Designing a nanobody against a Frankiaceae thioredoxin

The surface covered by the binder lay around the redox-active motif of a thioredoxin from Frankiaceae. It was largely nonpolar, built from a tryptophan, a cysteine, prolines and methionines, with charged and polar side chains among them.

Target sequence: MSSTPSPAGVVTAPAGQVVTVTDRSFADLVLDSQVPVLVDFWAEWCPPCRMMAPVLDRIAADYAGRLVVASLNCDEQPQTARTYGVLAMPTFKIFRGGEPVASVVGARSGAAMRKLLDEHL

Starting nanobody: EVQLQASGGGLVQAGGSLRLSCAASGSLGSAYILAWYRQSPGKERELVAKSFEKLTKYADSVKGRFTISNDAAKNTVDLQMNSLKPEDTAVYYCNAEIFGFDGDDFVEKDVWGQGTQVTVSS

The predicted pose of the binder on its target:
Amino acid sequence: MSSTPSPAGVVTAPAGQVVTVTDRSFADLVLDSQVPVLVDFWAEWCPPCRMMAPVLDRIAADYAGRLVVASLNCDEQPQTARTYGVLAMPTFKIFRGGEPVASVVGARSGAAMRKLLDEHL
Amino acid sequence: EVQLQASGGGLVQAGGSLRLSCAASGSLGSAYILAWYRQSPGKERELVAKSFEKLTKYADSVKGRFTISNDAAKNTVDLQMNSLKPEDTAVYYCNAEIFGFDGDDFVEKDVWGQGTQVTVSS
């Protein structure tokens, strides 16, 4: 008899890729993660958010195994944005052990993001 | 350096149509908003329509009558104006809001084209 993970038991994202999260999946994919999670809170009408997408893709690849990069669309997922007080886009929050440990507002260079991440890994 | 050149204005009877075009010279980069504004005498400049990628927004007064579209291959943003009314009479301006980095800081630039007069006679 094969044992498969239940949907509720999946708490880690595939390494090396940005993982899309929702209000429903946030606890499983972010709060219960075994490694730190960088969450990109973004919106559809947000040119700076679009600029950050390739930056975050590269970070996800480079930090595979040490960090999960998650993407949350605040237009579609308003409960999580409200819960964590996200008022401007993009907002980046680092979660560790189920708690936000860092929060920055606004787009920034890949170098600036890596510096922030390295301080919290 | 980006410059914007608007064209296509003119005199038209109420109920008629015009198509405005705005050509960008230079690179807009990967993150920008293209927009049309208008200004009537004695009034503040107001947003008419804006475009970001496939998303658009319109002033309530022009919804259903005006359509903004961009053409990345031609480096243009157009405003198709249908069912024109005398209150649409204004100088129309195109605008680009361009986002980039200056070192580690995120910066924004506003670029405006020269206006093109639209006059709608009753």
């Amino acid at each position: 008899m094969s044992s498969t993970p239940s949907p509720a038991g999946v708490v880690t994202a595939p390494a090396g890729q940005v993982v899309t999260v929702t209000d429903r999946s946030f606890a499983d994919l972010v709060l219960d993660s075994q490694v730190p999670v960088l969450v990109d809170f973004w919106a559809e009408w947000c040119p700076p958010c679009r600029m950050m997408a390739p930056v975050l893709d590269r970070i996800a690849a480079d930090y595979a195994g040490r960090l999960v990069v998650a993407s949350l669309n605040c237009d579609e997922q308003p409960q999580t944005a409200r819960t964590y007080g996200v008022l401007a886009m993009p907002t980046f929050k680092i979660f560790r052990g189920g708690e936000p440990v860092a929060s920055v507002v606004g787009a920034r260079s890949g170098a600036a993001m890596r510096k922030l991440l390295d301080e919290h890994l | 350096e980006v410059q914007l050149q608007a064209s296509g204005g003119g005199l038209v009877q109420a109920g008629g149509s015009l198509r405005l075009s705005c050509a960008a010279s230079g690179s807009l980069g990967s993150a920008y908003i293209l927009a049309w504004y208008r200004q009537s005498p004695g009034k503040e400049r107001e947003l008419v329509a804006k475009s970001f990628e496939k998303l658009t927004k319109y002033a309530d007064s022009v919804k259903g009558r005006f359509t903004i579209s961009n053409d990345a291959a031609k480096n243009t943003v157009d405003l198709q104006m249908n069912s024109l009314k005398p209150e649409d009479t204004a100088v129309y301006y195109c605008n680009a809001e361009i986002f980039g980095f200056d070192g580690d800081d995120f910066v924004e630039k506003d670029v405006w084209g020269q206006g093109t007069q639209v006059t709608v006679s009753s």

None of these binders was made or assayed, and all structures and outcomes were computed. Numbering runs sequentially along each chain and follows no antibody scheme.

The site comprised the target's loop from E44 to C46, the helix beginning at P47, and a second loop from A107 to S109. The binder's CDR1 lay against target P47 and M51, its CDR2 covered E44 to P47 and R50, and its CDR3 reached from the helix to the second loop. Each candidate was made from the best design so far and compared with it, and its mutations were carried forward only if it did better.

(1) The first candidate carried F52I and F106L. In CDR2, F52 had rested against target E44, W45, C46, P47 and R50, while in CDR3, F106 had touched target P48, M51 and A107. In summary, the pair was a predicted setback. L106 kept its partners, but I52 lost target E44 and C46, suggesting that a smaller, branched side chain covered this loop less well than a flat ring.

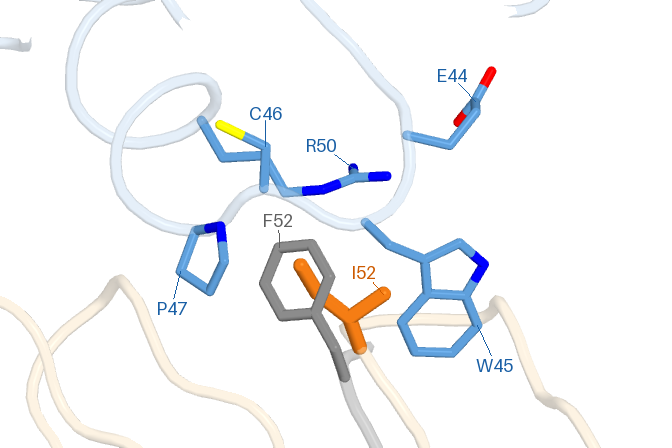
F52I is shown beside target E44, W45, C46, P47 and R50, with the old side chain gray, the new one orange and target residues blue. Only one of the repeated predictions is pictured each time, with dashes for its possible hydrogen bonds; only those that persist from model to model count as bonds in the text.

(2) F101Y and F106M both altered CDR3, where F101 had touched target M51, M52 and A107 to S109, and F106 had met target P48, M51 and A107. The modeled complex suggested little change in binding, so neither was kept. Y101 gave up target M52 and A107 but hydrogen-bonded to the R108 backbone. M106 lost target M51, and binder I33 reached target W45. The gains may have offset the lost packing.

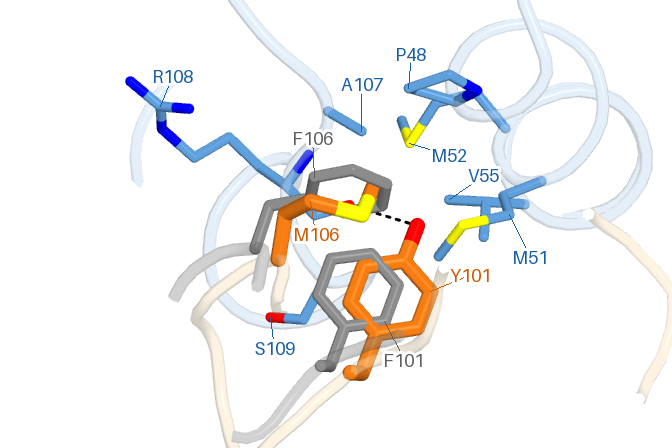
F101Y and F106M are shown with target P48, M51, M52, V55 and A107 to S109.

(3) F99Y was paired with F106L. F99, in CDR3, had lain on target P47 and P48, and F106 on target P48, M51 and A107. The model predicted a stronger interface, and this became the best design so far. Both new residues kept those partners, and binder I33 gained target W45. Tyrosine preserved a ring, which suits packing against proline, but the contacts did not reveal which mutation helped. In hindsight, F52I looked the likelier liability in candidate 1.

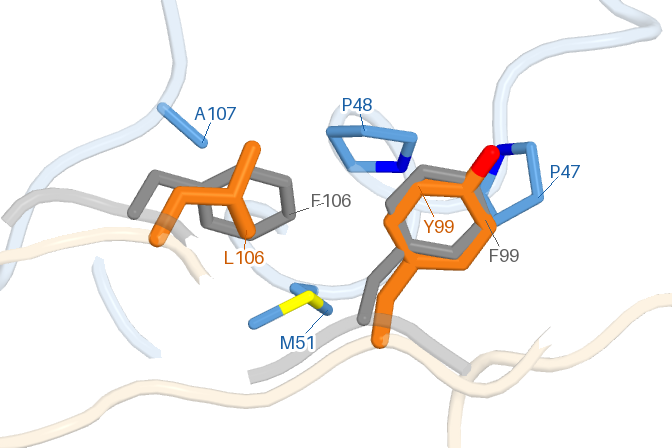
F99Y and F106L are shown with target P47, P48, M51 and A107.

(4) Next came A31V in CDR1 and G100Y in CDR3. A31 had touched target P47 and M51, while G100 had only grazed M51. The prediction was an improvement, and both mutations joined F99Y and F106L in the best design so far. V31 added target R50 and binder Y99 added target M51, although binder I33 lost target W45 and binder F52 lost target E44. Valine may have filled spare room, or Y100, still at the margin, may have steadied its loop.

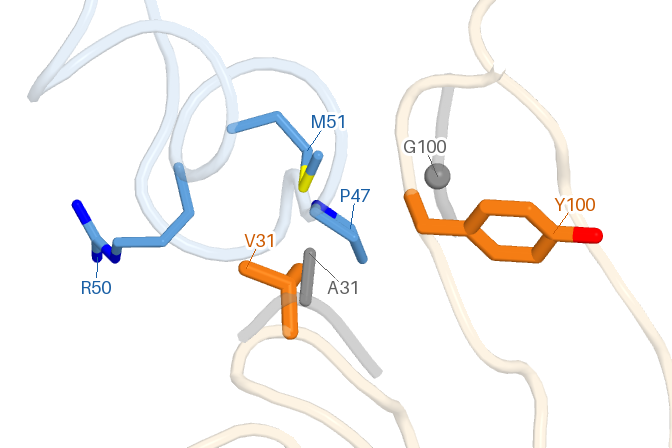
A31V and G100Y appear beside target P47, R50 and M51.

(5) F52W and E53N changed neighbors in CDR2. F52 had covered target W45, C46, P47 and R50, and E53 had formed a salt bridge with that arginine. The modeled complex suggested much looser binding. W52 kept its partners and hydrogen-bonded to the backbone of target E44, but N53 hardly reached target R50, and binder D104 stopped packing against target S109. Losing the charge pair, enlarging the ring, or both probably outweighed the new bond.

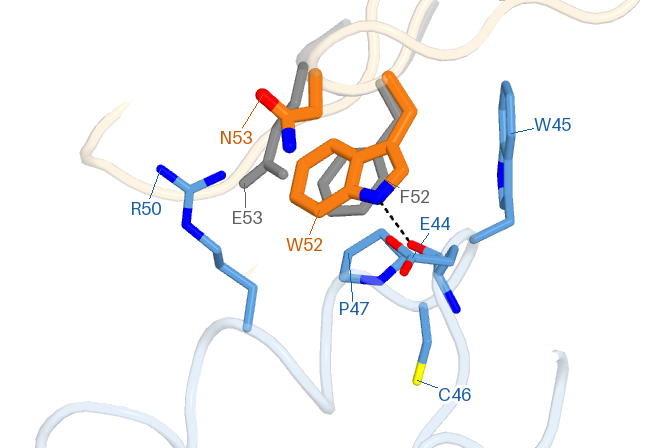
F52W and E53N appear with target E44 to P47 and R50.

(6) S30P in CDR1 and D110N in CDR3 replaced residues that had made no lasting contact with the target. The model predicted an interface of about the same strength, and neither mutation was retained. The new residues also stayed clear of the target, which likely explained the tolerance, although binder I33 regained target W45.

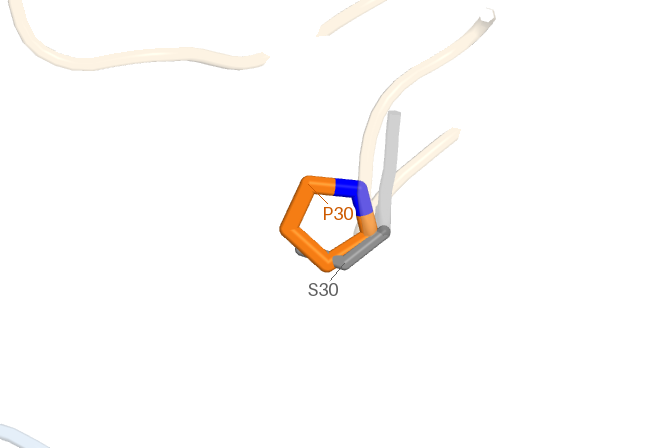
S30P is shown with no target residue near enough to draw.

(7) I33F was combined with the reversion L106F. I33, in CDR1, had rested on target P47, and L106 at this stage touched target P48 and M51. Together they amounted to a large predicted setback. F106 added target A107, but F33 only brushed target P47, and binder V31 lost target R50. Because the starting design had accommodated F106, a poorly fitting ring at binder position 33 seemed the likelier main cause.

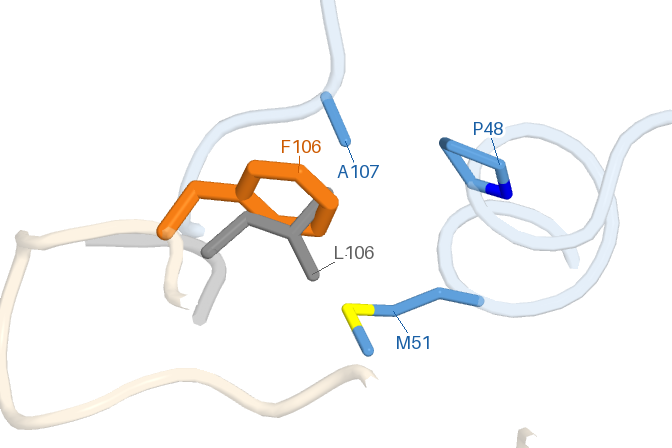
L106F is shown against target P48, M51 and A107.

(8) This candidate carried L55W and F101L. L55, in CDR2, had touched target E44 and W45, while F101 by now lay against target M51, R108 and S109. The modeled complex pointed to far looser binding. W55 kept only target W45, and L101 touched target M51 and V55. Binder K50 and K57 left target W45, binder E53 lost its packing against target R50, and binder D104 formed a salt bridge with target R58. Such scattered changes suggested that the whole binder had shifted.

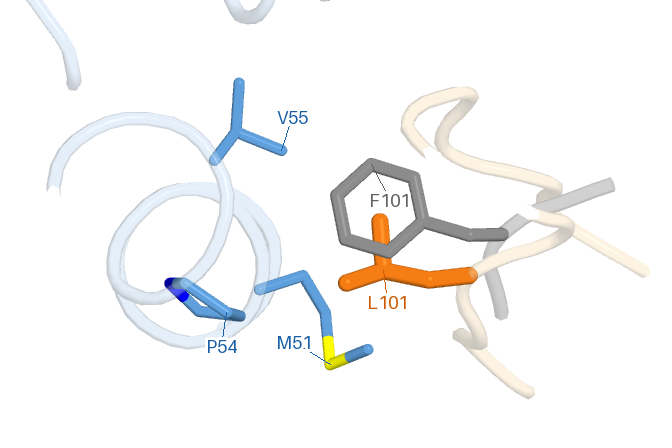
F101L appears with target M51, P54 and V55, the old binder overlaid on the new pose.

(9) K50W and D104H were tried together. K50, in CDR2, had lain against target W45, and D104, in CDR3, had touched and hydrogen-bonded to target S109. The model predicted a weaker interface. Both replacements preserved those interactions, so the contacts left the result unexplained.

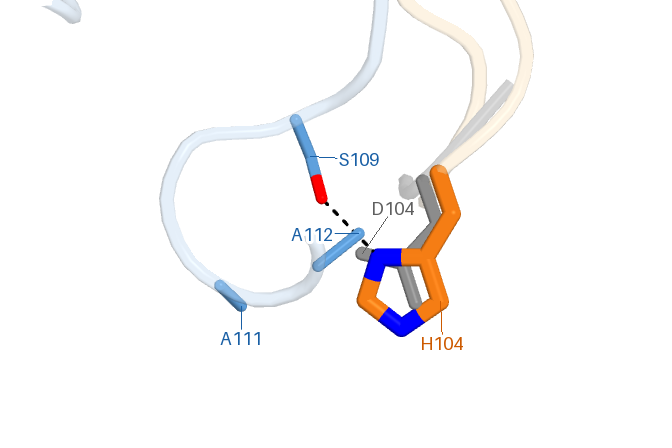
D104H is shown near target S109, A111 and A112.

(10) V31I came with K54D. V31 had touched target P47, R50 and M51, whereas K54, in CDR2, had no regular partner. The predicted result was a setback. The contacts stayed the same and offered no explanation. Isoleucine may have been too bulky, or the charge reversal may have disturbed CDR2 beside the binder's acidic E53.

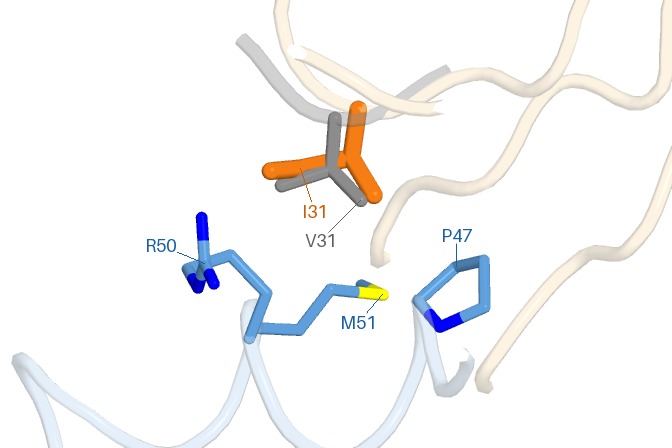
V31I is shown beside target P47, R50 and M51.

(11) F52M was paired with the reversion Y99F. F52 had covered target W45, C46, P47 and R50, and Y99 had spanned target P47, P48 and M51. The modeled complex suggested looser binding. M52 lost target C46, F99 lost target P48, and binder E53 no longer packed against target R50, though binder I33 gained target W45. Thinner coverage of the cysteine and prolines was a plausible cause, and either mutation could have contributed.

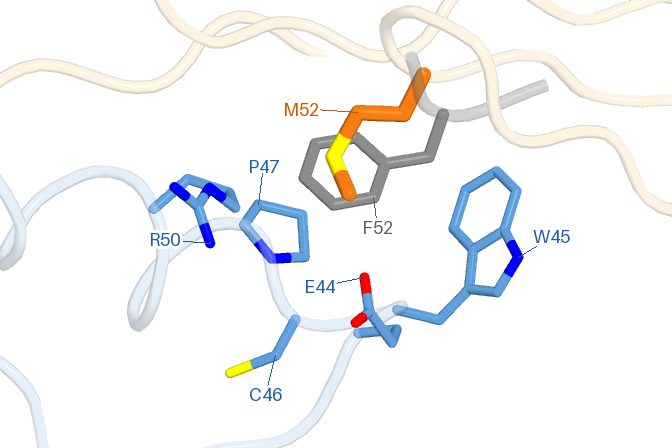
F52M appears with target E44 to P47 and R50.

(12) L55E and F101N introduced polar side chains where L55 had touched target E44 and W45, and F101 had touched target M51, R108 and S109. The model predicted a much weaker interface. E55 stayed on target W45 but brought its negative charge near target E44. N101 merely skimmed target M51, and binder D104 lost its hydrogen bond to target S109. Repulsion and lost nonpolar packing probably acted together.

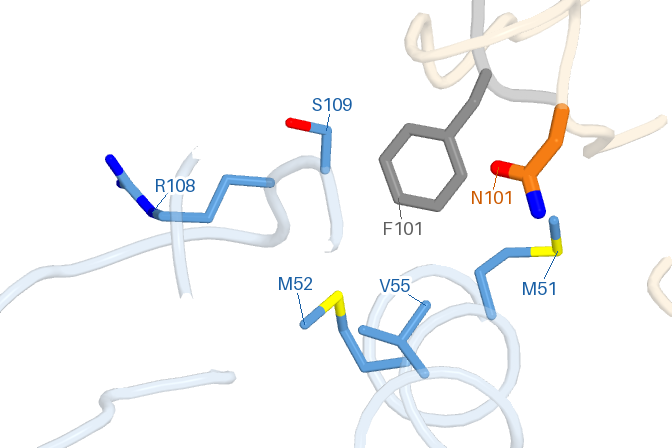
F101N is shown with target M51, M52, V55, R108 and S109.

(13) V31I and F52W enlarged two residues that had shared target P47 and R50, with V31 also meeting target M51 and F52 meeting target W45 and C46. In sum, the prediction was a large setback. Both kept their partners, so the contacts gave no reason. Candidate 10 had also contained V31I and suffered less, which cast suspicion on the bulk of the tryptophan.

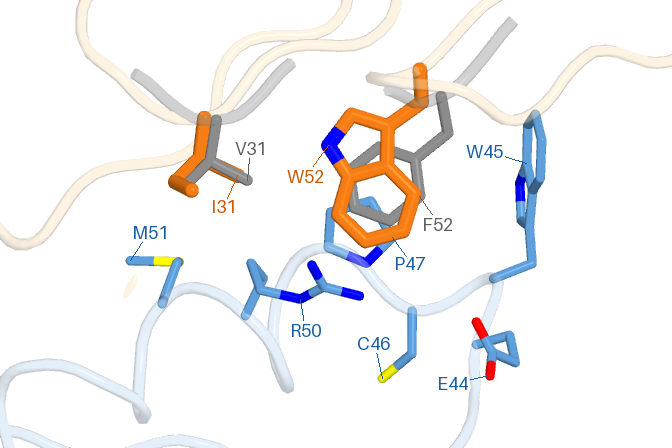
V31I and F52W appear with target E44 to P47, R50 and M51.

(14) V31P accompanied the reversion Y100G. V31 had lain against target P47, R50 and M51, and Y100 had made only glancing contact with M51. The modeled complex indicated looser binding. P31 lost target R50, G100 remained marginal, and binder Y99 lost target M51, while binder D104 gained target A112. The contacts acquired in candidate 4 had vanished, which supported their value without separating the two positions.

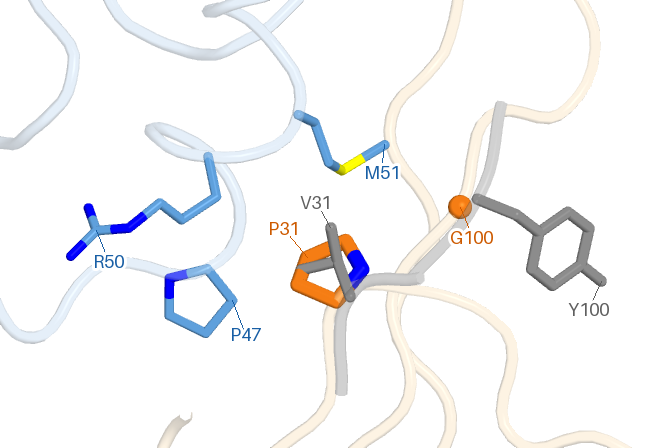
V31P and Y100G are shown beside target P47, R50 and M51.

(15) F52W was next combined with Y99I. F52 had rested on target W45, C46, P47 and R50, and Y99 on target P47, P48 and M51. The model predicted a greatly weakened interface. The new residues kept those partners, but binder V31 and E53 lost packing against target R50, and binder L106 left target P48. Every candidate with W52 had fared far worse, suggesting a poor fit for the larger ring, although it was never tried alone.

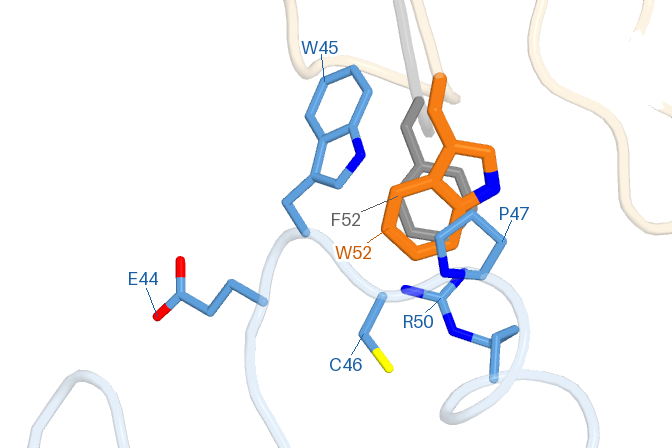
F52W is shown against target E44 to P47 and R50.

(16) Y100F and F101L changed adjacent CDR3 residues. Y100 had grazed target M51, while F101 had bridged target M51, R108 and S109. The pair was a predicted setback. F100 stayed peripheral, L101 retained only target M51, and binder Y99 lost target P48. As in candidate 8, leucine seemed too short to span the target's helix and second loop.

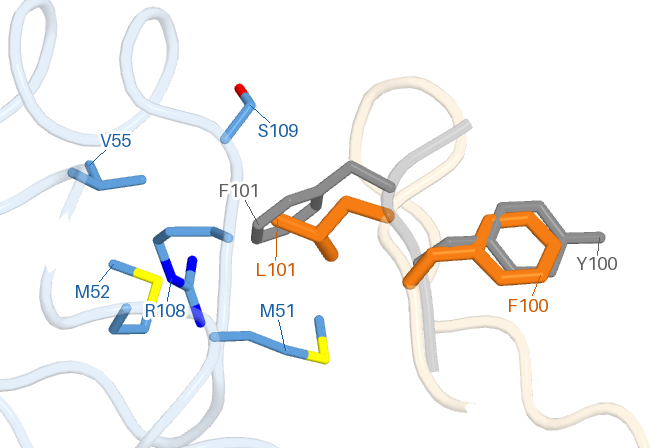
Y100F and F101L appear with target M51, M52, V55, R108 and S109.

(17) K50V and Y99I placed branched side chains where K50 had touched target W45 and Y99 had touched target P47, P48 and M51. The modeled complex suggested that binding loosened. V50 still met target W45, but I99 lost target P48. Isoleucine may have matched the prolines less well than a ring did, though removing the lysine could also have mattered.

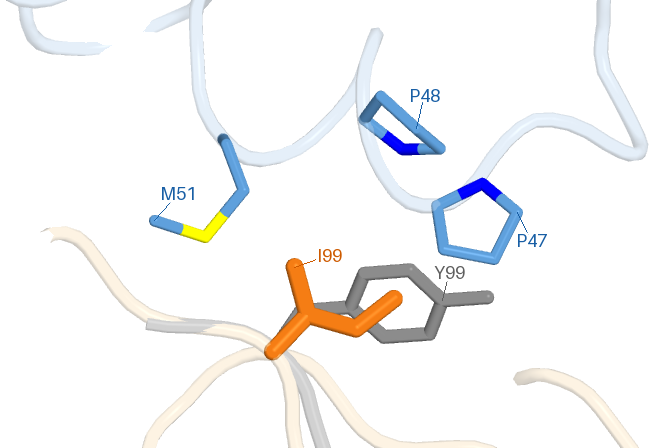
Y99I is shown beside target P47, P48 and M51.

(18) F52L and F101N replaced two aromatic rings. F52 had covered target W45, C46, P47 and R50, and F101 had covered target M51, R108 and S109. The model predicted a far weaker interface. L52 lost target C46, as isoleucine and methionine had, and N101 scarcely reached target M51. Reduced packing in both CDR2 and CDR3 was the likely reason.

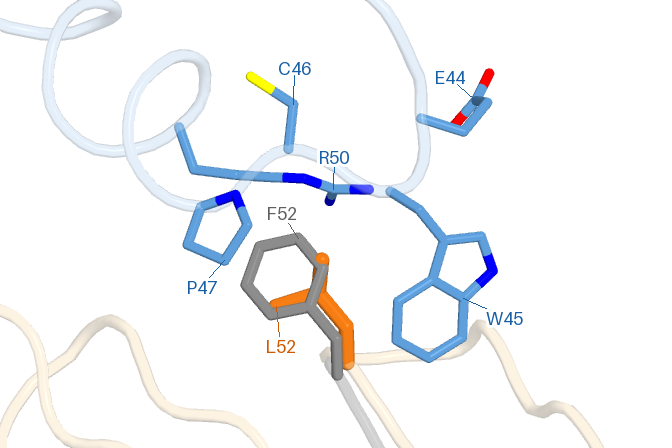
F52L appears with target E44 to P47 and R50.

The best design overall was candidate 4, carrying A31V, F99Y, G100Y and F106L. It was predicted to bind better than the starting nanobody, with moderate confidence in the modeled interface.

Final sequence: EVQLQASGGGLVQAGGSLRLSCAASGSLGSVYILAWYRQSPGKERELVAKSFEKLTKYADSVKGRFTISNDAAKNTVDLQMNSLKPEDTAVYYCNAEIYYFDGDDLVEKDVWGQGTQVTVSS

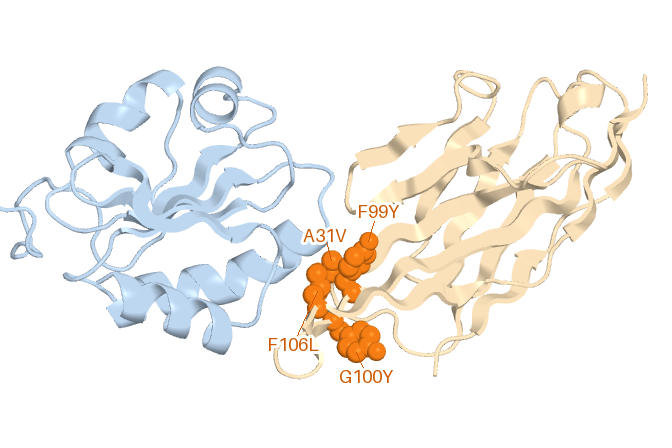
The whole final complex is shown with the target pale blue, the binder pale orange and the side chains that differ from the start as orange spheres.

For this target, the predictions favored an interface carried by three aromatic binder residues: F52 over target W45, C46, P47 and R50, Y99 over target P47, P48 and M51, and F101 between target M51 and the second loop, where tyrosine also appeared tolerable. Around them, they favored modest aliphatic side chains in binder V31, I33 and L106, with Y100 at the margin. The preferred design also kept binder K50, L55 and K57 against target W45, binder E53 in a salt bridge with target R50, and binder D104 hydrogen-bonded to target S109.

Because mutations came in pairs, each single-position preference remained an inference. Within that limit, the predictions argued against giving the binder tryptophan or a nonaromatic residue at 52, removing the ring at 99 or 101, adding bulk at 33, giving up the salt bridge at 53, or placing a negative charge beside target E44.